The target is a bacterial thioredoxin-like fold domain-containing protein.

Target sequence: MSKEVWIIGVDPPCPRCALTRQRVERISKEMSVPLNIRHMIYSDLEAQAFAKSLGKETGTAKHVADKTGIHVDWDHVHAVVANPPSRPEDFDEIDGIARQWSPEMDEAIRHCQQKADSVGILMTPILVVDGQVKHHGSVPSLEQLRSWLV

Starting nanobody, numbered sequentially along the chain: QVQLVESGGGLVQTGDSLRLSCAASGRTSGIKAMGWFRQAPGKERELVAAIESMFDLEYYADFAKGRFTISRDNAKNMLYLRMSSLKPEDTAVYYCAAPLVYSPLTDIEAYGYWGQGTQVTVSS

Co-folded model of the target and the binder:
Amino acid sequence: MSKEVWIIGVDPPCPRCALTRQRVERISKEMSVPLNIRHMIYSDLEAQAFAKSLGKETGTAKHVADKTGIHVDWDHVHAVVANPPSRPEDFDEIDGIARQWSPEMDEAIRHCQQKADSVGILMTPILVVDGQVKHHGSVPSLEQLRSWLV
Amino acid sequence: QVQLVESGGGLVQTGDSLRLSCAASGRTSGIKAMGWFRQAPGKERELVAAIESMFDLEYYADFAKGRFTISRDNAKNMLYLRMSSLKPEDTAVYYCAAPLVYSPLTDIEAYGYWGQGTQVTVSS
Repeated sequence: MSKEVWIIGVDPPCPRCALTRQRVERISKEMSVPLNIRHMIYSDLEAQAFAKSLGKETGTAKHVADKTGIHVDWDHVHAVVANPPSRPEDFDEIDGIARQWSPEMDEAIRHCQQKADSVGILMTPILVVDGQVKHHGSVPSLEQLRSWLV
Repeated sequence: QVQLVESGGGLVQTGDSLRLSCAASGRTSGIKAMGWFRQAPGKERELVAAIESMFDLEYYADFAKGRFTISRDNAKNMLYLRMSSLKPEDTAVYYCAAPLVYSPLTDIEAYGYWGQGTQVTVSS
């Protein structure tokens, strides 16, 4: 029986959403775990209805920053994406826009991720496995993903 | 190659509202940000507002804050600028633009795709 995996993110996919998807797909193939993978846009009615059923709403780091008053240096975030300072451990295994992700991208918005639950926001990228939110607000590690999917 | 086509400009009176539209076509899948610029006679082109798709982050120039709203509809490949409480000093040609590569929203030098512009004239 395949697991139902939702990746809820932005449209078009950003480096964080793209890398999350590619890691999930690679684990499915490598471990021969049948996954039914679905990509959803955080602002679509279905994604919002799911979050509402948990007493929450979906959003990005910008929405968390707006609700909390956290200052984010958006010029720095954009610069890190344009010229990533470092590479993830699996860089040779990823393609396309996902290669513009770096740990520094997630670190630049970490404060928003840490406060997202306190303001009732599931922060993109949101990983849902068989109806349970396993992670949100950063790209999960390969170790984390294996623990939730295998 | 990307084409941007503005519409919705015209002659309005002080205090009116106006919505500008920008239709994007061509190889739009790589566009992660879009913005509105304006150029008044004898002035340099200036950024009005911009939006990016990674966080749905919006930027507004100081003169636009509280009066203008940028938005996008990815399904239709459309960018909008709703302008309210218009003043004679808002008279300008308004341009839709997109960066050639991903960059900070306020990096004017990164904007390489440009529309032809749409004239907005605000009379007293």

All structures and binding effects described here were computed, and none was measured experimentally.

## Step 1: P104A

P104, in the binder's CDR3, lay against the target's helical residue H78. With the P104A substitution, predicted binding was comparable to that of the starting design, which was kept. Alanine only grazed the target's D75, while the binder's F55 picked up a contact with the target's M105. The proline ring apparently contributed little.

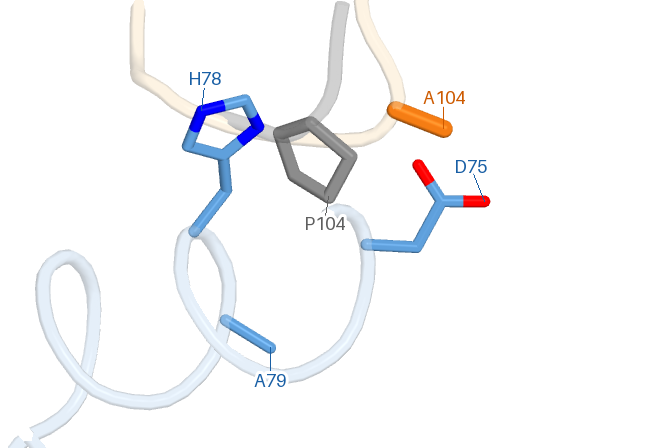
P104A beside target residues D75, H78 and A79, with the old side chain in gray, the new one in orange and the target's residues in blue. The close-ups each come from a single predicted structure, whose polar contacts are dashed; some don't hold up in repeat predictions, and the text doesn't count them.

## Step 2: T106D

T106, also in CDR3, just brushed the target's D75. The T106D variant was predicted to bind about as tightly as the starting design and was not adopted. Aspartate made no lasting contact, and the binder's M54 and P104 lost touch with the target's M105 and H78, respectively. Position 106 was probably too peripheral for a negative charge near D75 to matter much.

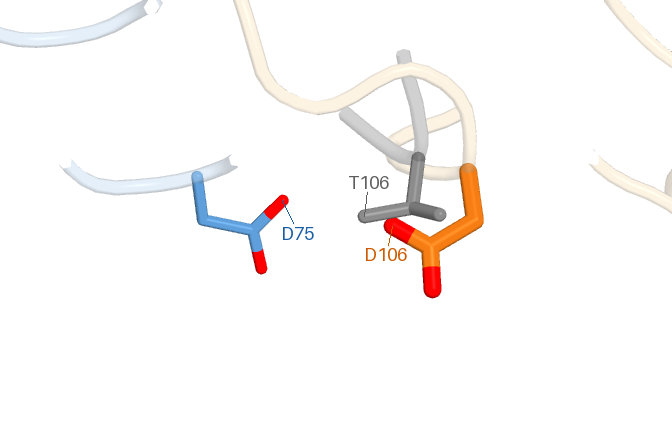
T106D and the target's D75.

## Step 3: L57T

L57 in CDR2 rested on the target's W74. With L57T, the modelled complex seemed more loosely bound, so leucine stayed. Threonine still reached W74 and also met the target's K62, but the neighbouring binder residue D56 lost its packing against the target's Y42. Small gains by F55 and P104 did not compensate. A short, polar side chain probably covered the tryptophan ring less well than leucine.

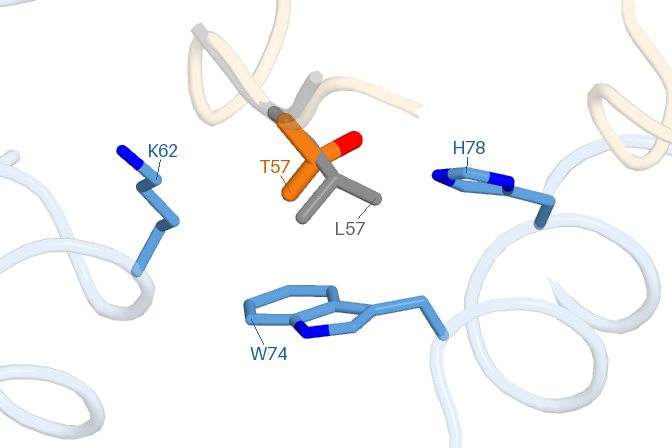
L57T with target residues K62, W74 and H78.

## Step 4: M54R

M54 in CDR2 nestled among the target's C14, P15, V81 and M105. The M54R variant was predicted to be a severely impaired binder and was dropped. It could not be placed reliably on the target, so its contacts were unknown. The likely cause was the cost of bringing a long, charged side chain into a nonpolar patch that had suited flexible, uncharged methionine.

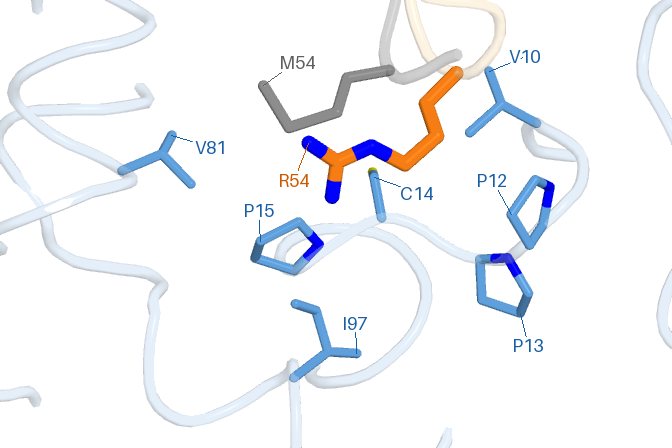
M54R, overlaid on the earlier design's pose, with target residues including C14, P15 and V81.

## Step 5: Y102I

Y102 in CDR3 lay against the target's H78 and V81. The predicted outcome of Y102I was an improvement, and this variant became the best design so far. Isoleucine kept both partners. Elsewhere, contact with the target's M105 passed from the binder's M54 to F55, and P104 moved off H78. A compact, branched hydrocarbon may have fitted this helix surface better than tyrosine, although the contacts alone did not explain the gain.

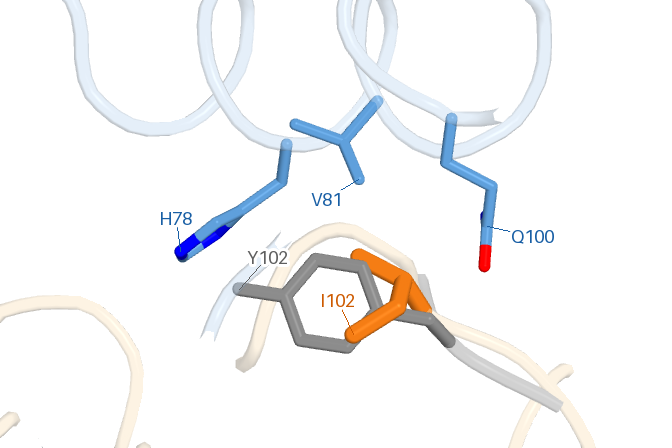
Y102I with target residues H78, V81 and Q100.

## Step 6: S103T

The next CDR3 residue, S103, made only glancing contact with the target's H78. When it was changed to threonine, predicted affinity held steady, and serine was retained. T103 formed a backbone hydrogen bond to H78. Such a bond needs no particular side chain, and the extra methyl group evidently added little.

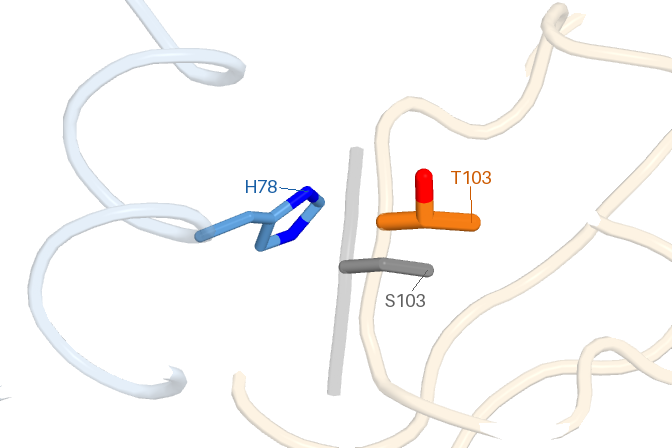
S103T next to the target's H78.

## Step 7: F55Y

F55 in CDR2 was enclosed by the target's T60, A61, W74, V77, M105 and I109, and its backbone hydrogen-bonded to T60. With F55Y, binding was predicted to be far poorer than for the best design so far, and the substitution was discarded. No dependable bound arrangement emerged. Since tyrosine adds only a hydroxyl, the pocket was probably too snug and nonpolar to accept one.

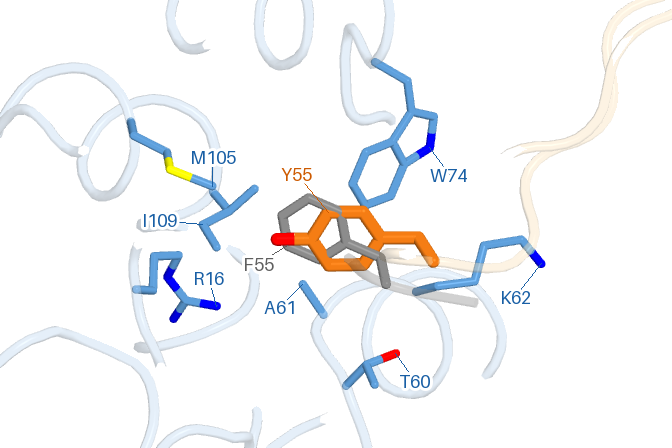
F55Y among target residues including T60, A61, W74, M105 and I109.

## Step 8: L105N

The binder's L105, in CDR3, leaned on the target's H78. The L105N variant was predicted to bind less tightly and was set aside. Asparagine held no stable contact with the target, although P104 returned to H78. A polar amide was probably a poor replacement for leucine's nonpolar surface at this edge of the interface.

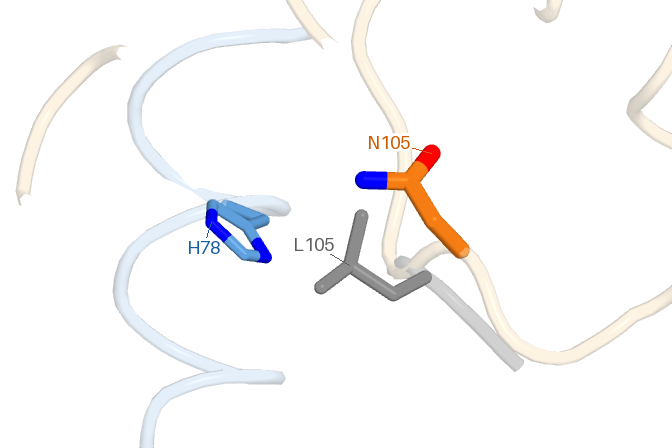
L105N and the target's H78.

## Step 9: F55S

This step replaced F55, the CDR2 ring seated between the target's T60, W74 and their neighbours, with serine. The modelled complex seemed much more loosely bound, and phenylalanine stayed. The variant's position on the target was too uncertain to assign contacts. Small, polar serine would presumably have left most of the hydrophobic pocket empty.

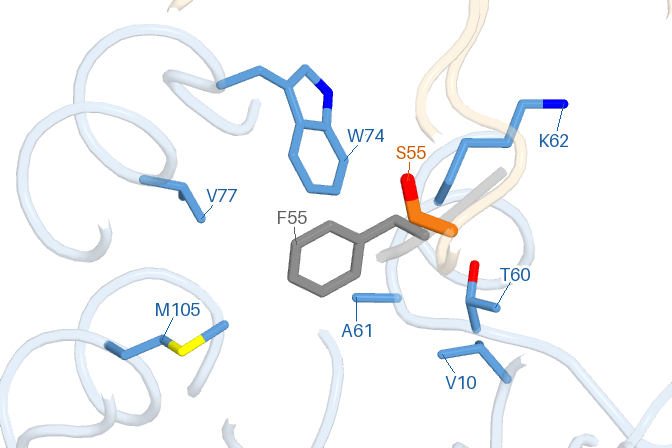
F55S, overlaid on the earlier design's pose, with target residues including T60, A61, W74, V77 and M105.

## Step 10: L57P

L57, the CDR2 residue covering the target's W74, was changed to proline. The prediction was a greatly weakened binder, which was not carried forward. No trustworthy placement on the target was found. Proline lacks leucine's reach and restricts the backbone, so it may also have distorted the loop carrying M54 and F55.

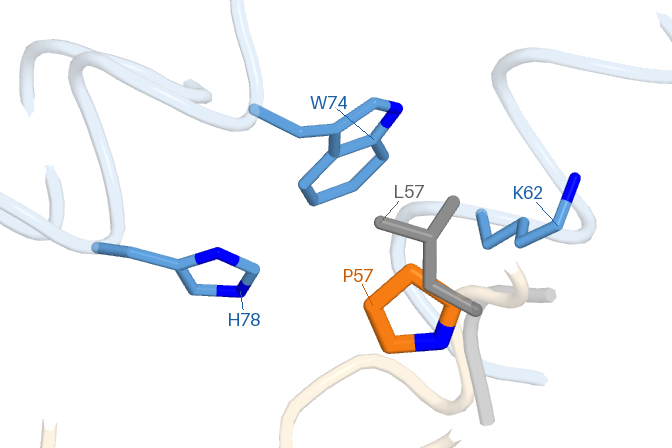
L57P with target residues K62, W74 and H78.

## Step 11: K32F

K32 in CDR1 touched the target's P12 and I97. The outcome of K32F was a predicted gain in binding, making this variant, which also carried Y102I, the best design so far. Phenylalanine lay against the target's H78 instead, while the binder's L105 lost its contact there. An aromatic ring against histidine was plausibly more useful than a flexible, charged lysine beside nonpolar residues.

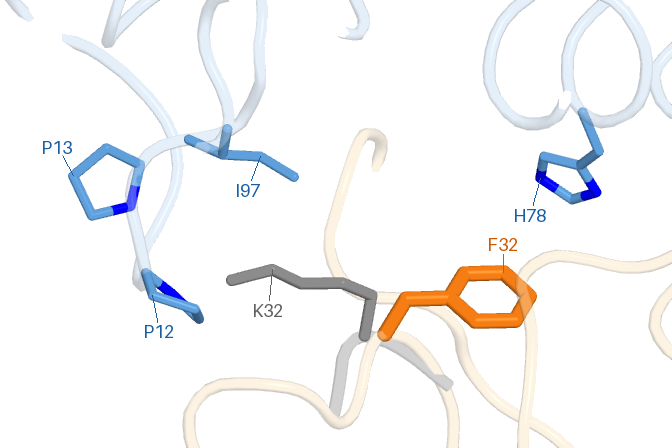
K32F with target residues P12, P13, H78 and I97.

## Step 12: F55V

F55, still filling its pocket and hydrogen-bonding to the target's T60, was changed to valine. Predicted affinity fell sharply, and the substitution was rejected. Valine kept the backbone bond and the contacts with T60 and W74, and added the target's K62, but it no longer reached A61, V77, M105 or I109. The binder's S53 also settled against the target's P12. Together with the tyrosine and serine variants, this suggested that the pocket needed a side chain both nonpolar and large enough to fill it.

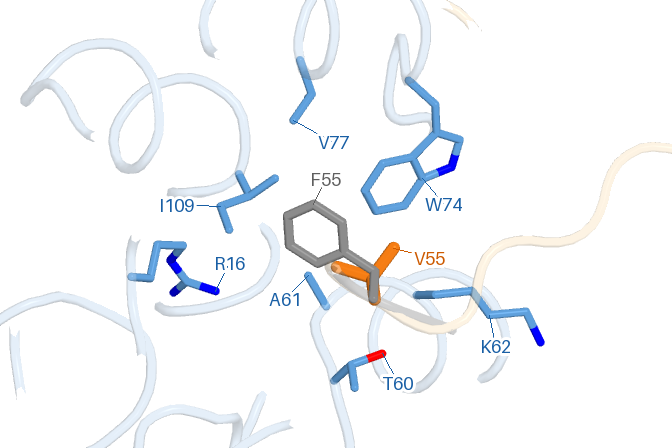
F55V among target residues including T60, K62, W74, V77 and I109.

## Step 13: F32W

The binder's F32, resting on the target's H78, was enlarged to tryptophan. Binding was expected to be comparable to that of the best design so far, so phenylalanine remained. Tryptophan also lay against H78. The binder's L105 regained contact with that histidine, but I102 lost its own, and S103 lost the backbone hydrogen bond it had by then formed there. The larger ring seemed to redistribute contacts around H78 without a net benefit.

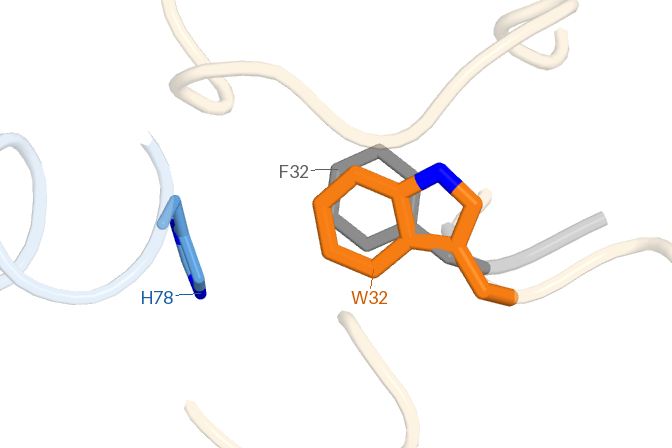
F32W beside the target's H78.

## Step 14: S53Y

S53 in CDR2 skimmed the target's V10, D11 and P12. The S53Y variant was predicted to bind about as tightly as the best design so far and was not taken further. Tyrosine lay against P12, but the binder's F32 contact and S103 hydrogen bond with H78 both disappeared. The gain at one spot may have been offset by the losses at the other.

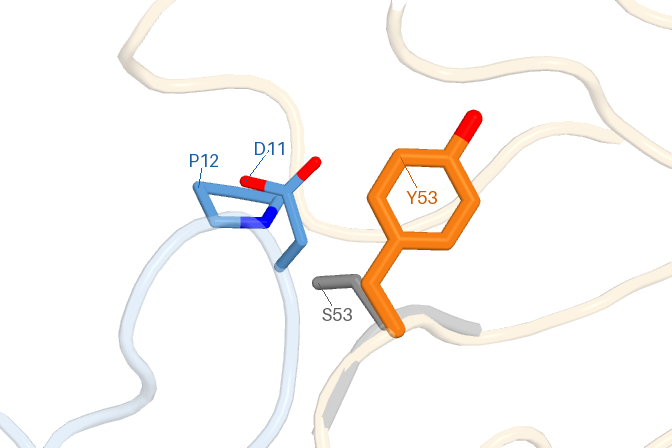
S53Y with the target's D11 and P12.

## Step 15: L57P

L57 still sat on the target's W74, and proline was now tried there in the design carrying F32. The modelled complex seemed far more loosely bound, so leucine was kept. Proline touched the target's K62 and left W74 behind. The binder's F55 lost its packing against T60, M54 lost V81, and F32 lost H78. New contacts from F55, I102 and L105 to the target's R16, I97 and H78, respectively, did not make up for this. The pattern fitted the idea that proline unsettled CDR2 as well as removing leucine's surface.

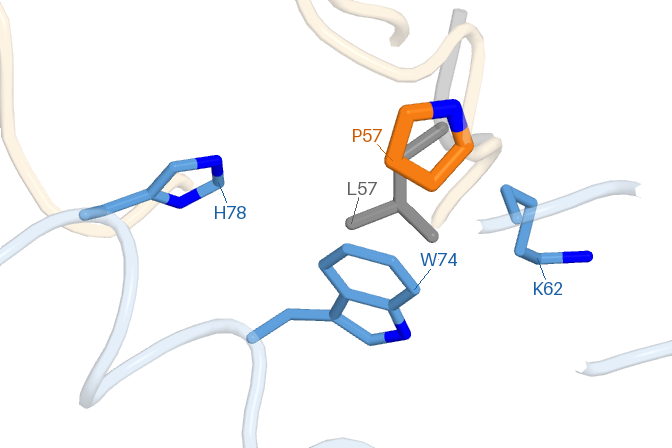
L57P in the design carrying F32, with target residues K62, W74 and H78.

## What the predictions favor

The best design overall carried K32F and Y102I and was predicted to bind better than the starting nanobody, with a confidently modelled interface.

Final sequence: QVQLVESGGGLVQTGDSLRLSCAASGRTSGIFAMGWFRQAPGKERELVAAIESMFDLEYYADFAKGRFTISRDNAKNMLYLRMSSLKPEDTAVYYCAAPLVISPLTDIEAYGYWGQGTQVTVSS

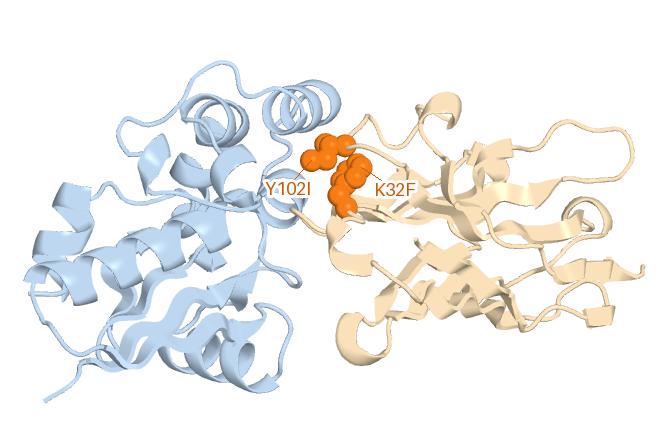
The whole final complex, with the target in pale blue, the binder in pale orange and the side chains that differ from the start as orange spheres.

The predictions favored a hydrophobic CDR2 as the core of the interface: M54 against the target's C14, P15 and V81, F55 in the pocket bounded by T60, A61, W74, V77, M105 and I109, and L57 over W74. Around this core, the binder's D56 hydrogen-bonded to the target's Y42, E52 to H78, and framework residues R72 and N74 to the backbone of D11. These polar positions were never varied, so their importance remained untested.

Both predicted gains came beside the target's H78. There the models favored an aromatic ring at binder position 32, with phenylalanine and tryptophan about equal, and isoleucine over tyrosine at 102, where it met H78, V81 and A82. Leucine was preferred to asparagine at 105, although its H78 contact was absent from the final model. The single substitutions tried at 53, 103, 104 and 106 made little difference.

The predictions argued against arginine at 54, an added hydroxyl or a small side chain at 55, and threonine or especially proline at 57. Overall, they favored leaving the nonpolar CDR2 core intact and refining the fit around the target's H78.